# Fitting a nanobody to an EfeO-type cupredoxin-like domain

A surface of β-strands and loops, with lysines and glutamates interspersed among hydrophobic side chains, poses an awkward problem: a binder must cover the greasy parts without leaving charges or backbone groups stripped of water and unpaired. This was the site presented by the target, an EfeO-type cupredoxin-like domain-containing protein from Pseudomonadota. Every structure and binding outcome described here was computed, and none was measured.

Target sequence: MKKILFTILLVSLGISSKALAQKNQENNLNNEFTIQIKDHKFIPDKIEAKANQPLKLVIENLDNTIEEFESDDLKKEKLIGSGKKIILNIQPLKAGEYKFYGDFHQKTAQGKIIIK

Starting nanobody: EVQLVESGGGLVKPGGSLRLSCAASGFDLDDYNMAWFRQAPGKEREFVSAILGYDDIEYADSVKGRFTISRDNAKNSLYLQMNSLRAEDTAVYYCAAEPMQDVDNFPPPTMVWGQGTLVTVSS

The two are predicted to dock like this:
Amino acid sequence: MKKILFTILLVSLGISSKALAQKNQENNLNNEFTIQIKDHKFIPDKIEAKANQPLKLVIENLDNTIEEFESDDLKKEKLIGSGKKIILNIQPLKAGEYKFYGDFHQKTAQGKIIIK
Amino acid sequence: EVQLVESGGGLVKPGGSLRLSCAASGFDLDDYNMAWFRQAPGKEREFVSAILGYDDIEYADSVKGRFTISRDNAKNSLYLQMNSLRAEDTAVYYCAAEPMQDVDNFPPPTMVWGQGTLVTVSS
Repeated sequence: MKKILFTILLVSLGISSKALAQKNQENNLNNEFTIQIKDHKFIPDKIEAKANQPLKLVIENLDNTIEEFESDDLKKEKLIGSGKKIILNIQPLKAGEYKFYGDFHQKTAQGKIIIK
Repeated sequence: EVQLVESGGGLVKPGGSLRLSCAASGFDLDDYNMAWFRQAPGKEREFVSAILGYDDIEYADSVKGRFTISRDNAKNSLYLQMNSLRAEDTAVYYCAAEPMQDVDNFPPPTMVWGQGTLVTVSS
């Protein structure tokens, strides 16, 4: 029972995480990435993107609670309704690390973008 | 200059109703996500309700079925109808606004806050 429940949860998360990772790898050429919010966490919580070209983030809130994507480093702040998605267009950035978080769940919803 | 001014707070008995208003000036409400937050004494500010975009209405679980958010574009105003009030609804209520669109980078969009209106629910 515990093994079956744990396997089901891992398979669900693994399938979703693998599908998201494959989508992000396919979109990396265009500097476009999808981030999901689930259980008050960003998935993935780390993205590697290209410097000196525009960056597009598609953020999907899969939770049943509102969240806010927030980043002082990216100078972005946007509410995302439960079950909704937004698209953030980010100006070309130079190489560096750019942190972001979910303002309503700061202890769990954290991530970063590595620009190189 | 962008401003949000809340009104309609007051003292009300448990089970009663209040209607809060938030008048916006310096911008068109239609272009902004609009929200209500509240802060009880000694607690962190918490989300109450929002209208995101044109028709995405969100409520905190604690207020669903009792509170109704609405807007009146002709009056450039946001409202919160609060019914079946409880002692735990006692707080300063804040109106907040942020642009709907992800604008170009300058200046970065920030959330605009009103000064708040006090709601006290007590016998």

Numbering is sequential along each chain, with no antibody scheme applied. In the starting model, the nanobody's framework residues F37 and F47 lay against target F104, CDR2 reached target I66 and part of the stretch from L79 to K84, and CDR3 ran along target K75 to L79. Each mutant was made from the running best, initially this design.

## P99V

Replacing P99 in CDR3 with valine reduced predicted binding. The proline's backbone had hydrogen-bonded to target K78, whereas the mutant could not be placed reliably. Valine has the same carbonyl to offer, so the loss may reflect the ring's role in shaping the loop.

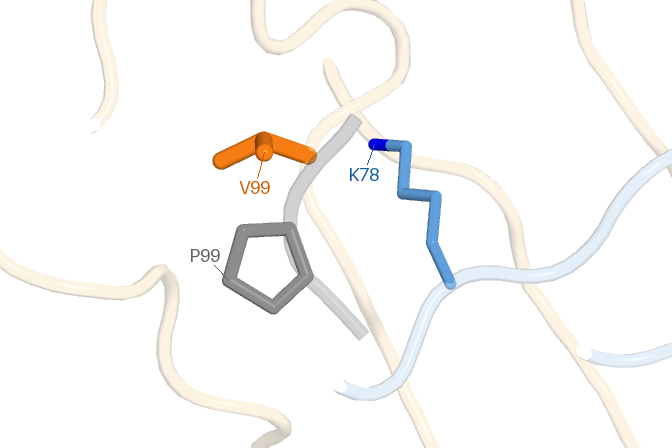
Binder P99V beside target K78, with the old side chain in gray, the new one in orange and the target in blue. The close-ups each come from a single predicted structure, whose polar contacts are dashed; the description keeps to bonds found in a majority of the models.

## D56E

D56E, in CDR2, made the nanobody less likely to bind, by the model. The aspartate had rested against target K84, and the glutamate version gave no dependable complex. Since the charge was preserved, side-chain length or local backbone preference probably mattered.

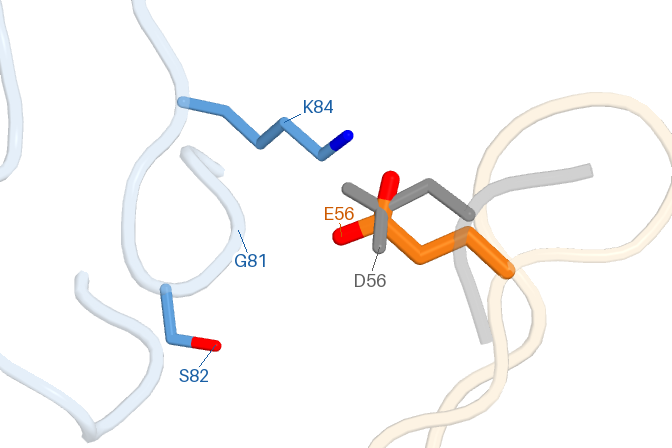
Binder D56E with target G81, S82 and K84.

## E58D+E98L+P99Y

Combining E58D in CDR2 with E98L+P99Y in CDR3 greatly reduced predicted binding. Binder E58 had touched target I66 and G81 and hydrogen-bonded to S82. Binder E98 had lain against target K78 and L79, bonding to the L79 backbone, while P99 had bonded to K78. The replacements put all of this at risk, but no trustworthy structure emerged, and the loss could not be assigned to any one of them.

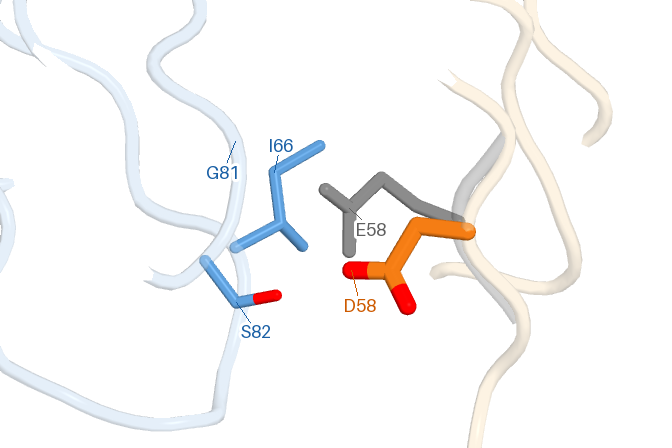
Binder E58D laid onto the earlier design's pose, with target I66, G81 and S82.

## D102W

With D102W in CDR3, predicted binding fell sharply. The aspartate had leaned on target K76 and formed a salt bridge with it, but the mutant's position was uncertain. Tryptophan both removes the countercharge and adds a bulky ring, and either could have been responsible.

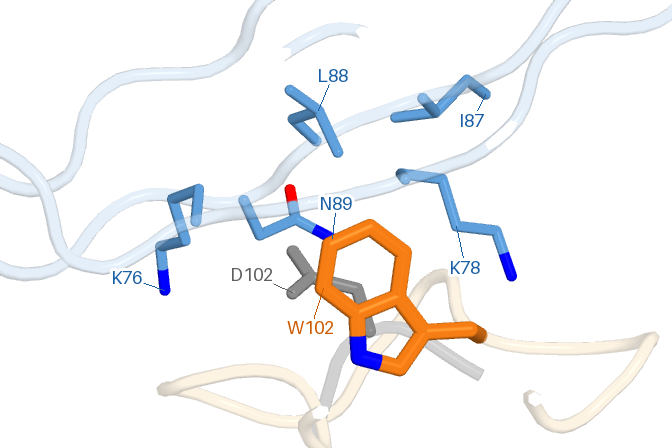
Binder D102W with target K76, K78, I87, L88 and N89.

## E98Y

The model judged the CDR3 mutant E98Y much less likely to bind. Binder E98 had sat near the like charges of target E68 and E77, yet neutral tyrosine left no convincing complex. Any relief from repulsion was presumably outweighed by the ring's bulk or by loss of the glutamate's hydrogen bond to the target L79 backbone.

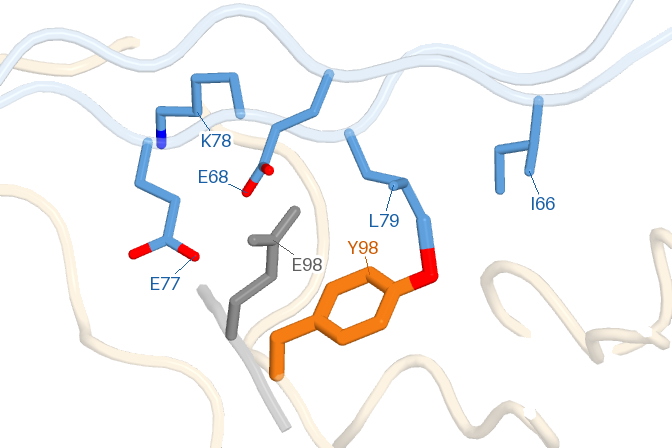
Binder E98Y with target I66, E68, E77, K78 and L79.

## F106Y

F106Y, in CDR3, left predicted binding essentially unchanged and was not kept. The phenylalanine had made no consistent contact, whereas tyrosine lay against target N89, I90 and Q91. Elsewhere, binder E98 gained a salt bridge to target K78 and was no longer close to E77, while binder D102 stopped packing against target K76. The added contact brought no clear net benefit.

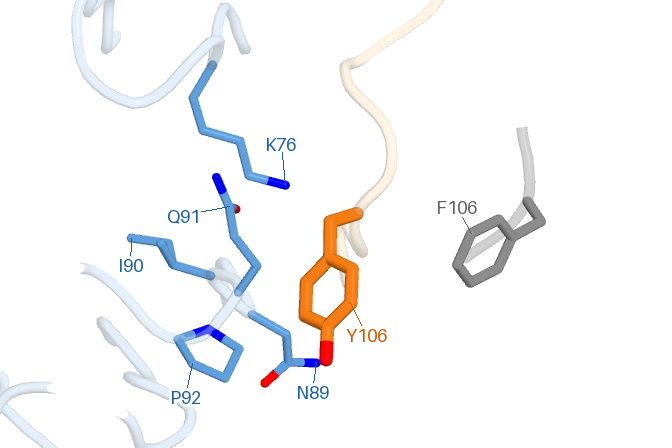
Binder F106Y with target K76, N89, I90, Q91 and P92, the old binder laid onto the new pose.

## L52Y

Tyrosine in place of L52, in CDR2, strongly reduced predicted binding. The leucine had made hydrophobic contact with target I66 and L79, and the model could not settle on a placement for the mutant. A longer, rigid ring with a polar tip may have fitted this aliphatic patch poorly.

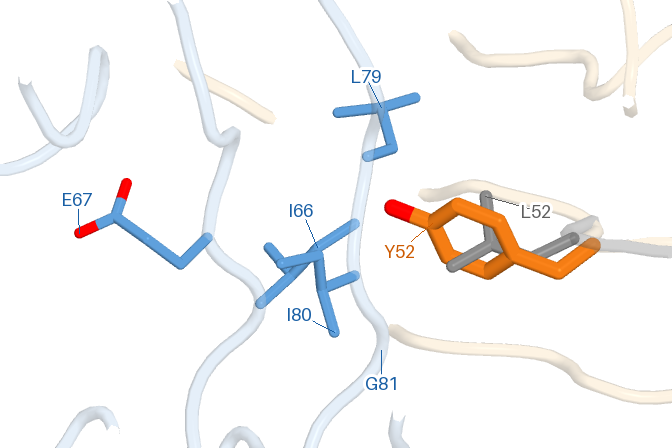
Binder L52Y laid onto the earlier design's pose, with target I66, E67, L79, I80 and G81.

## P99I

P99I, in CDR3, made binding far less likely in the model. Where proline had supported a backbone hydrogen bond to target K78, no reliable interface remained to inspect. Valine and isoleucine are both β-branched and lack proline's backbone constraint, so their shared result suggested that this position helped set the loop's conformation.

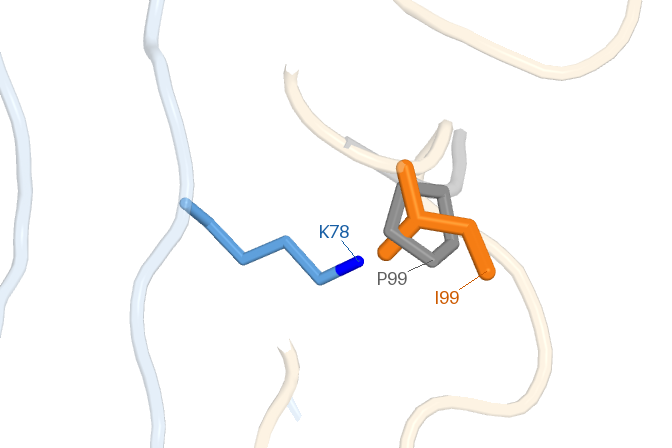
Binder P99I beside target K78.

## N105P+F106Y+P107A

The CDR3 replacements N105P+F106Y+P107A improved predicted binding, and this mutant became the running best. None of the original residues had touched the target consistently. Now P105 rested on target N89 and hydrogen-bonded through its backbone to K76, Y106 covered target I90, Q91 and P92, and A107 grazed target K75 and K76. Binder Q101 lost its backbone bond to target K78, and D102 its packing against K76.

Moving the proline may have reshaped the loop to meet the target. F106Y alone had been neutral, so the gain apparently needed at least one neighboring replacement, although their roles were not separated.

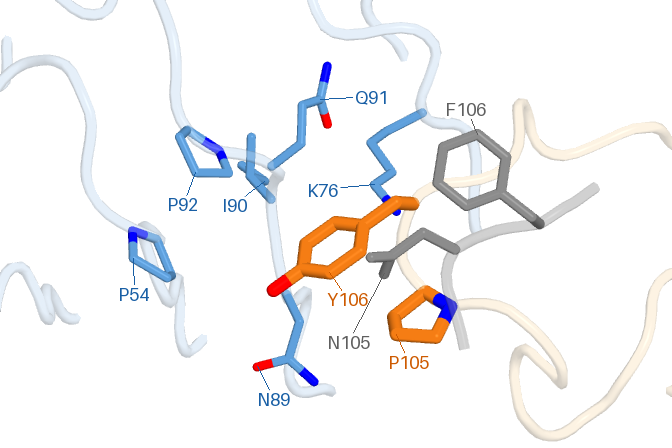
Binder F106Y and N105P with target P54, K76, N89, I90, Q91 and P92, the old binder laid onto the new pose.

## M111L

Predicted binding was reduced by M111L, near the end of CDR3. In the running best, the methionine's backbone had hydrogen-bonded to target E77, whereas leucine simply packed against that residue. Binder P109 also lost contact with target K75, although E98 gained a salt bridge to target K78. The branched side chain may have shifted the adjoining backbone unfavorably.

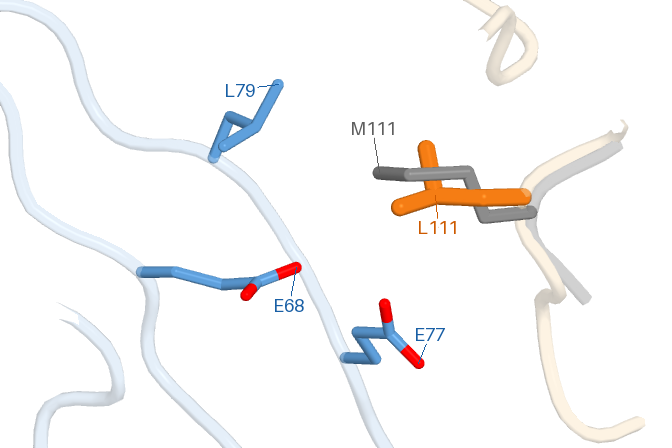
Binder M111L with target E68, E77 and L79.

## L52G

L52G, in CDR2, caused a large drop in predicted binding. It removed the side chain that had covered target I66 and L79, and no credible binding mode was found. With both tyrosine and glycine disfavored, the patch appeared to need a hydrophobic group of about leucine's size.

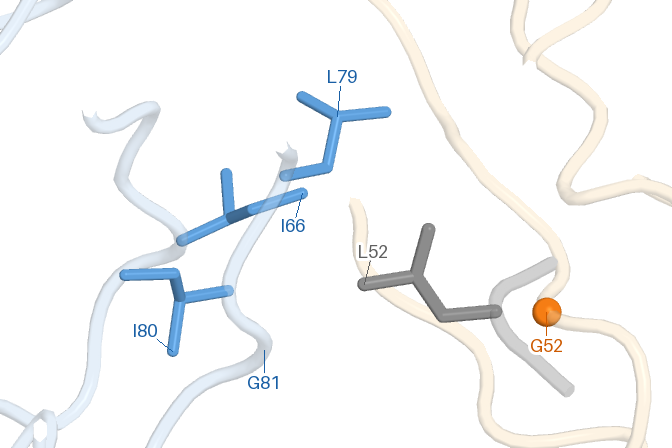
Binder L52G laid onto the earlier design's pose, with target I66, L79, I80 and G81.

## N33D

N33D, in CDR1, made the nanobody more likely to bind, by the model, and was carried forward. Asparagine had only brushed target K78, but aspartate formed a salt bridge with it. Binder E98 also paired with that lysine, and binder D102 gained packing against target K76 and L88. The likely advantage was a complementary charge delivered with almost no change in shape.

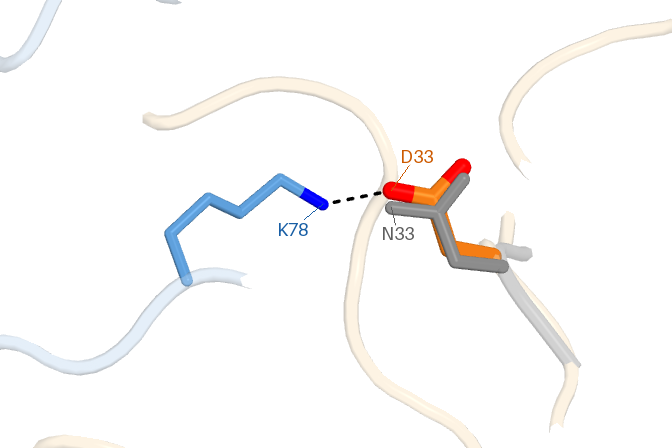
Binder N33D beside target K78.

## D104K

Reversing a CDR3 charge with D104K reduced predicted binding. The aspartate had made only glancing contact with target K76, and the lysine found no regular partner. Nearby, binder D102 lost its packing against target K76 and L88, and P105 lost contact with target I90. A positive charge near a lysine-rich surface may have unsettled this part of the loop.

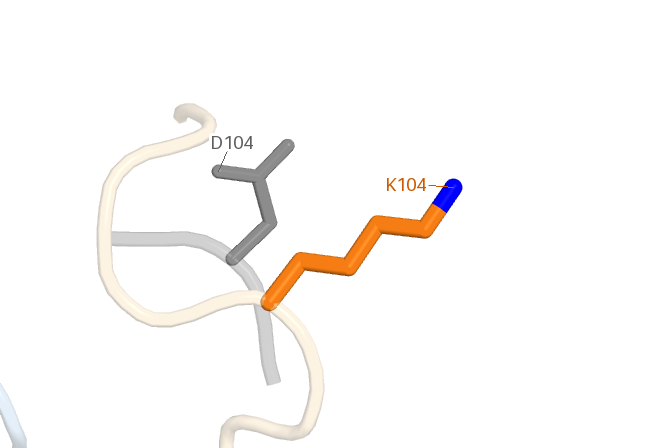
Binder D104K, with no target residue close enough to be drawn.

## D56Y

The CDR2 mutant D56Y was predicted to be much less likely to bind. Aspartate had contacted target K84, while tyrosine gave no well-defined complex. Taken with D56E, this suggested a preference for a short side chain, with a greater penalty when bulk increased and the negative charge disappeared.

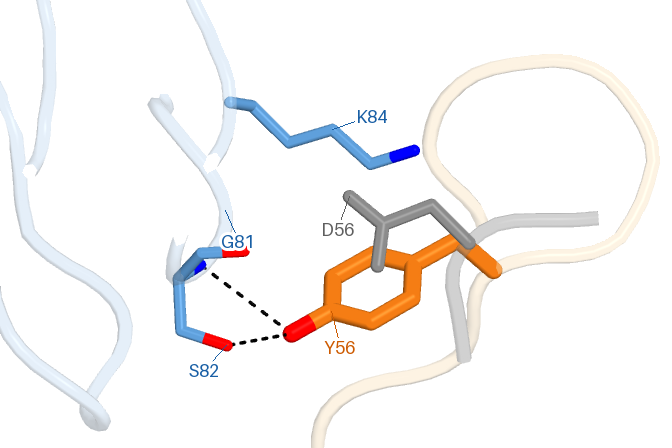
Binder D56Y with target G81, S82 and K84.

## Y106T

Predicted binding declined with Y106T in CDR3. Tyrosine had lain across target Q91 and P92, whereas threonine scarcely reached Q91. Packing was also lost between binder P105 and target Q91, and between binder D102 and target K76 and L88. A broad aromatic ring seemed to help seat the loop, though this did not establish a need for its hydroxyl.

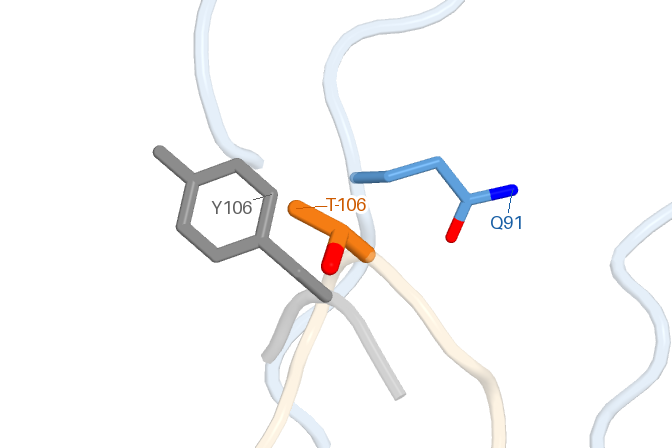
Binder Y106T with target Q91, the old binder laid onto the new pose.

## E98D

Shortening a CDR3 acid with E98D greatly reduced predicted binding. Aspartate retained the packing against target K78 and L79, the K78 salt bridge and the bond to the L79 backbone, and it was no longer close to target E68 and E77.

The losses lay elsewhere: binder D33 gave up its salt bridge to target K78, D56 its contact with K84, and E58 its contact with I66. New salt bridges from binder R45 to target E68 and D103, and packing of binder M111 against target E77, did not compensate. Keeping the same partners with a shorter side chain may have pulled the whole nanobody out of position.

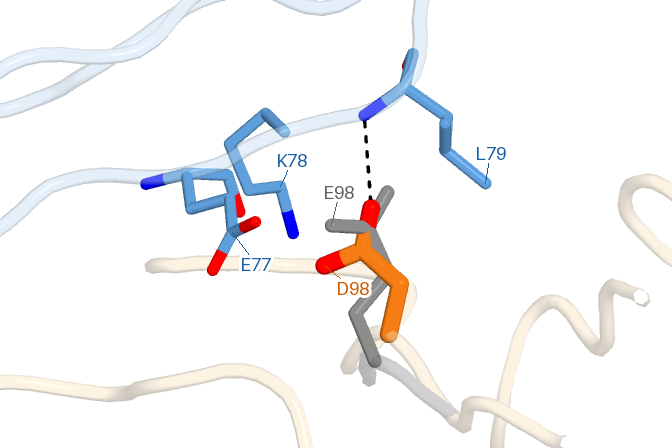
Binder E98D with target E77, K78 and L79, the old binder laid onto the new pose.

## P109I

P109I, in CDR3, greatly improved predicted binding and became the running best. Proline had rested against target K75, K76 and E77. Isoleucine packed against target K76 and K78 and formed backbone-to-backbone hydrogen bonds with K75 and E77. Binder P105 gained a similar bond to target Q91, and the A107 backbone bonded to target K76, while E98 lost its packing against L79.

Proline has no amide hydrogen to donate. Replacing it probably allowed strand-like pairing with the target, an arrangement suited to isoleucine's preference for an extended backbone.

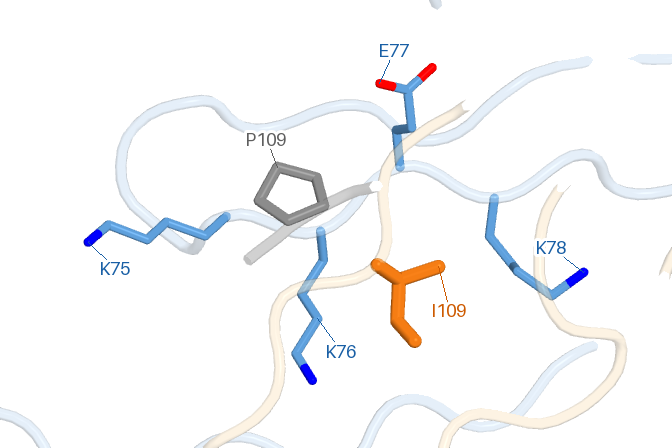
Binder P109I with target K75, K76, E77 and K78.

## N33D+N105P+F106Y+P107A+P109I

The best design overall carried these five replacements. Its predicted binding was greatly improved over the start, and its interface was modelled with confidence.

Final nanobody: EVQLVESGGGLVKPGGSLRLSCAASGFDLDDYDMAWFRQAPGKEREFVSAILGYDDIEYADSVKGRFTISRDNAKNSLYLQMNSLRAEDTAVYYCAAEPMQDVDPYAPITMVWGQGTLVTVSS

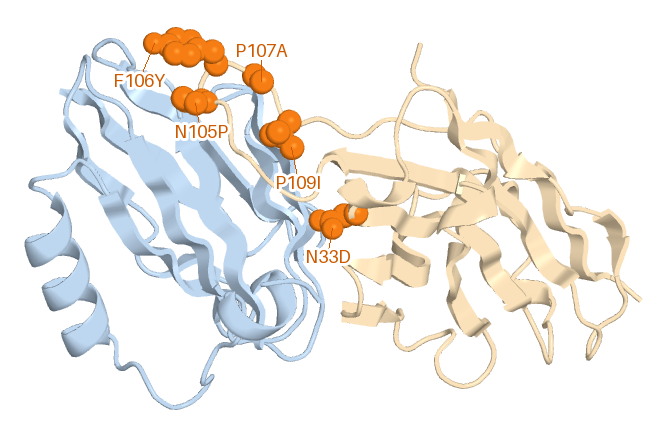
The whole final complex, with the target in pale blue, the binder in pale orange and the side chains that differ from the start as orange spheres.

## What this target wants from a binder

The predictions favored acidic partners for the target's lysines: binder D33 and E98 for K78, and D102 for K76. They also favored a CDR3 backbone able to pair with target K75 and E77, as with isoleucine at 109, and the combination of P105, aromatic Y106 and A107, which linked target K76 with the stretch from N89 to P92. Hydrophobic contact came from medium-sized L52 and M111 on target L79 and from the untested F37 and F47 on target F104. Short D56 met target K84, and E58 bonded to the target S82 backbone.

The predictions argued against bulky aromatics at binder positions 52, 56, 98 and 102, as well as glycine at 52, lysine at 104 and threonine at 106. Even the conservative D56E, E98D and M111L were disfavored, so reach and shape appeared to matter alongside charge. Proline had to be judged by its setting: the model preferred it at 99, where it probably shaped the loop, and preferred isoleucine at 109, where the target offered backbone hydrogen bonds.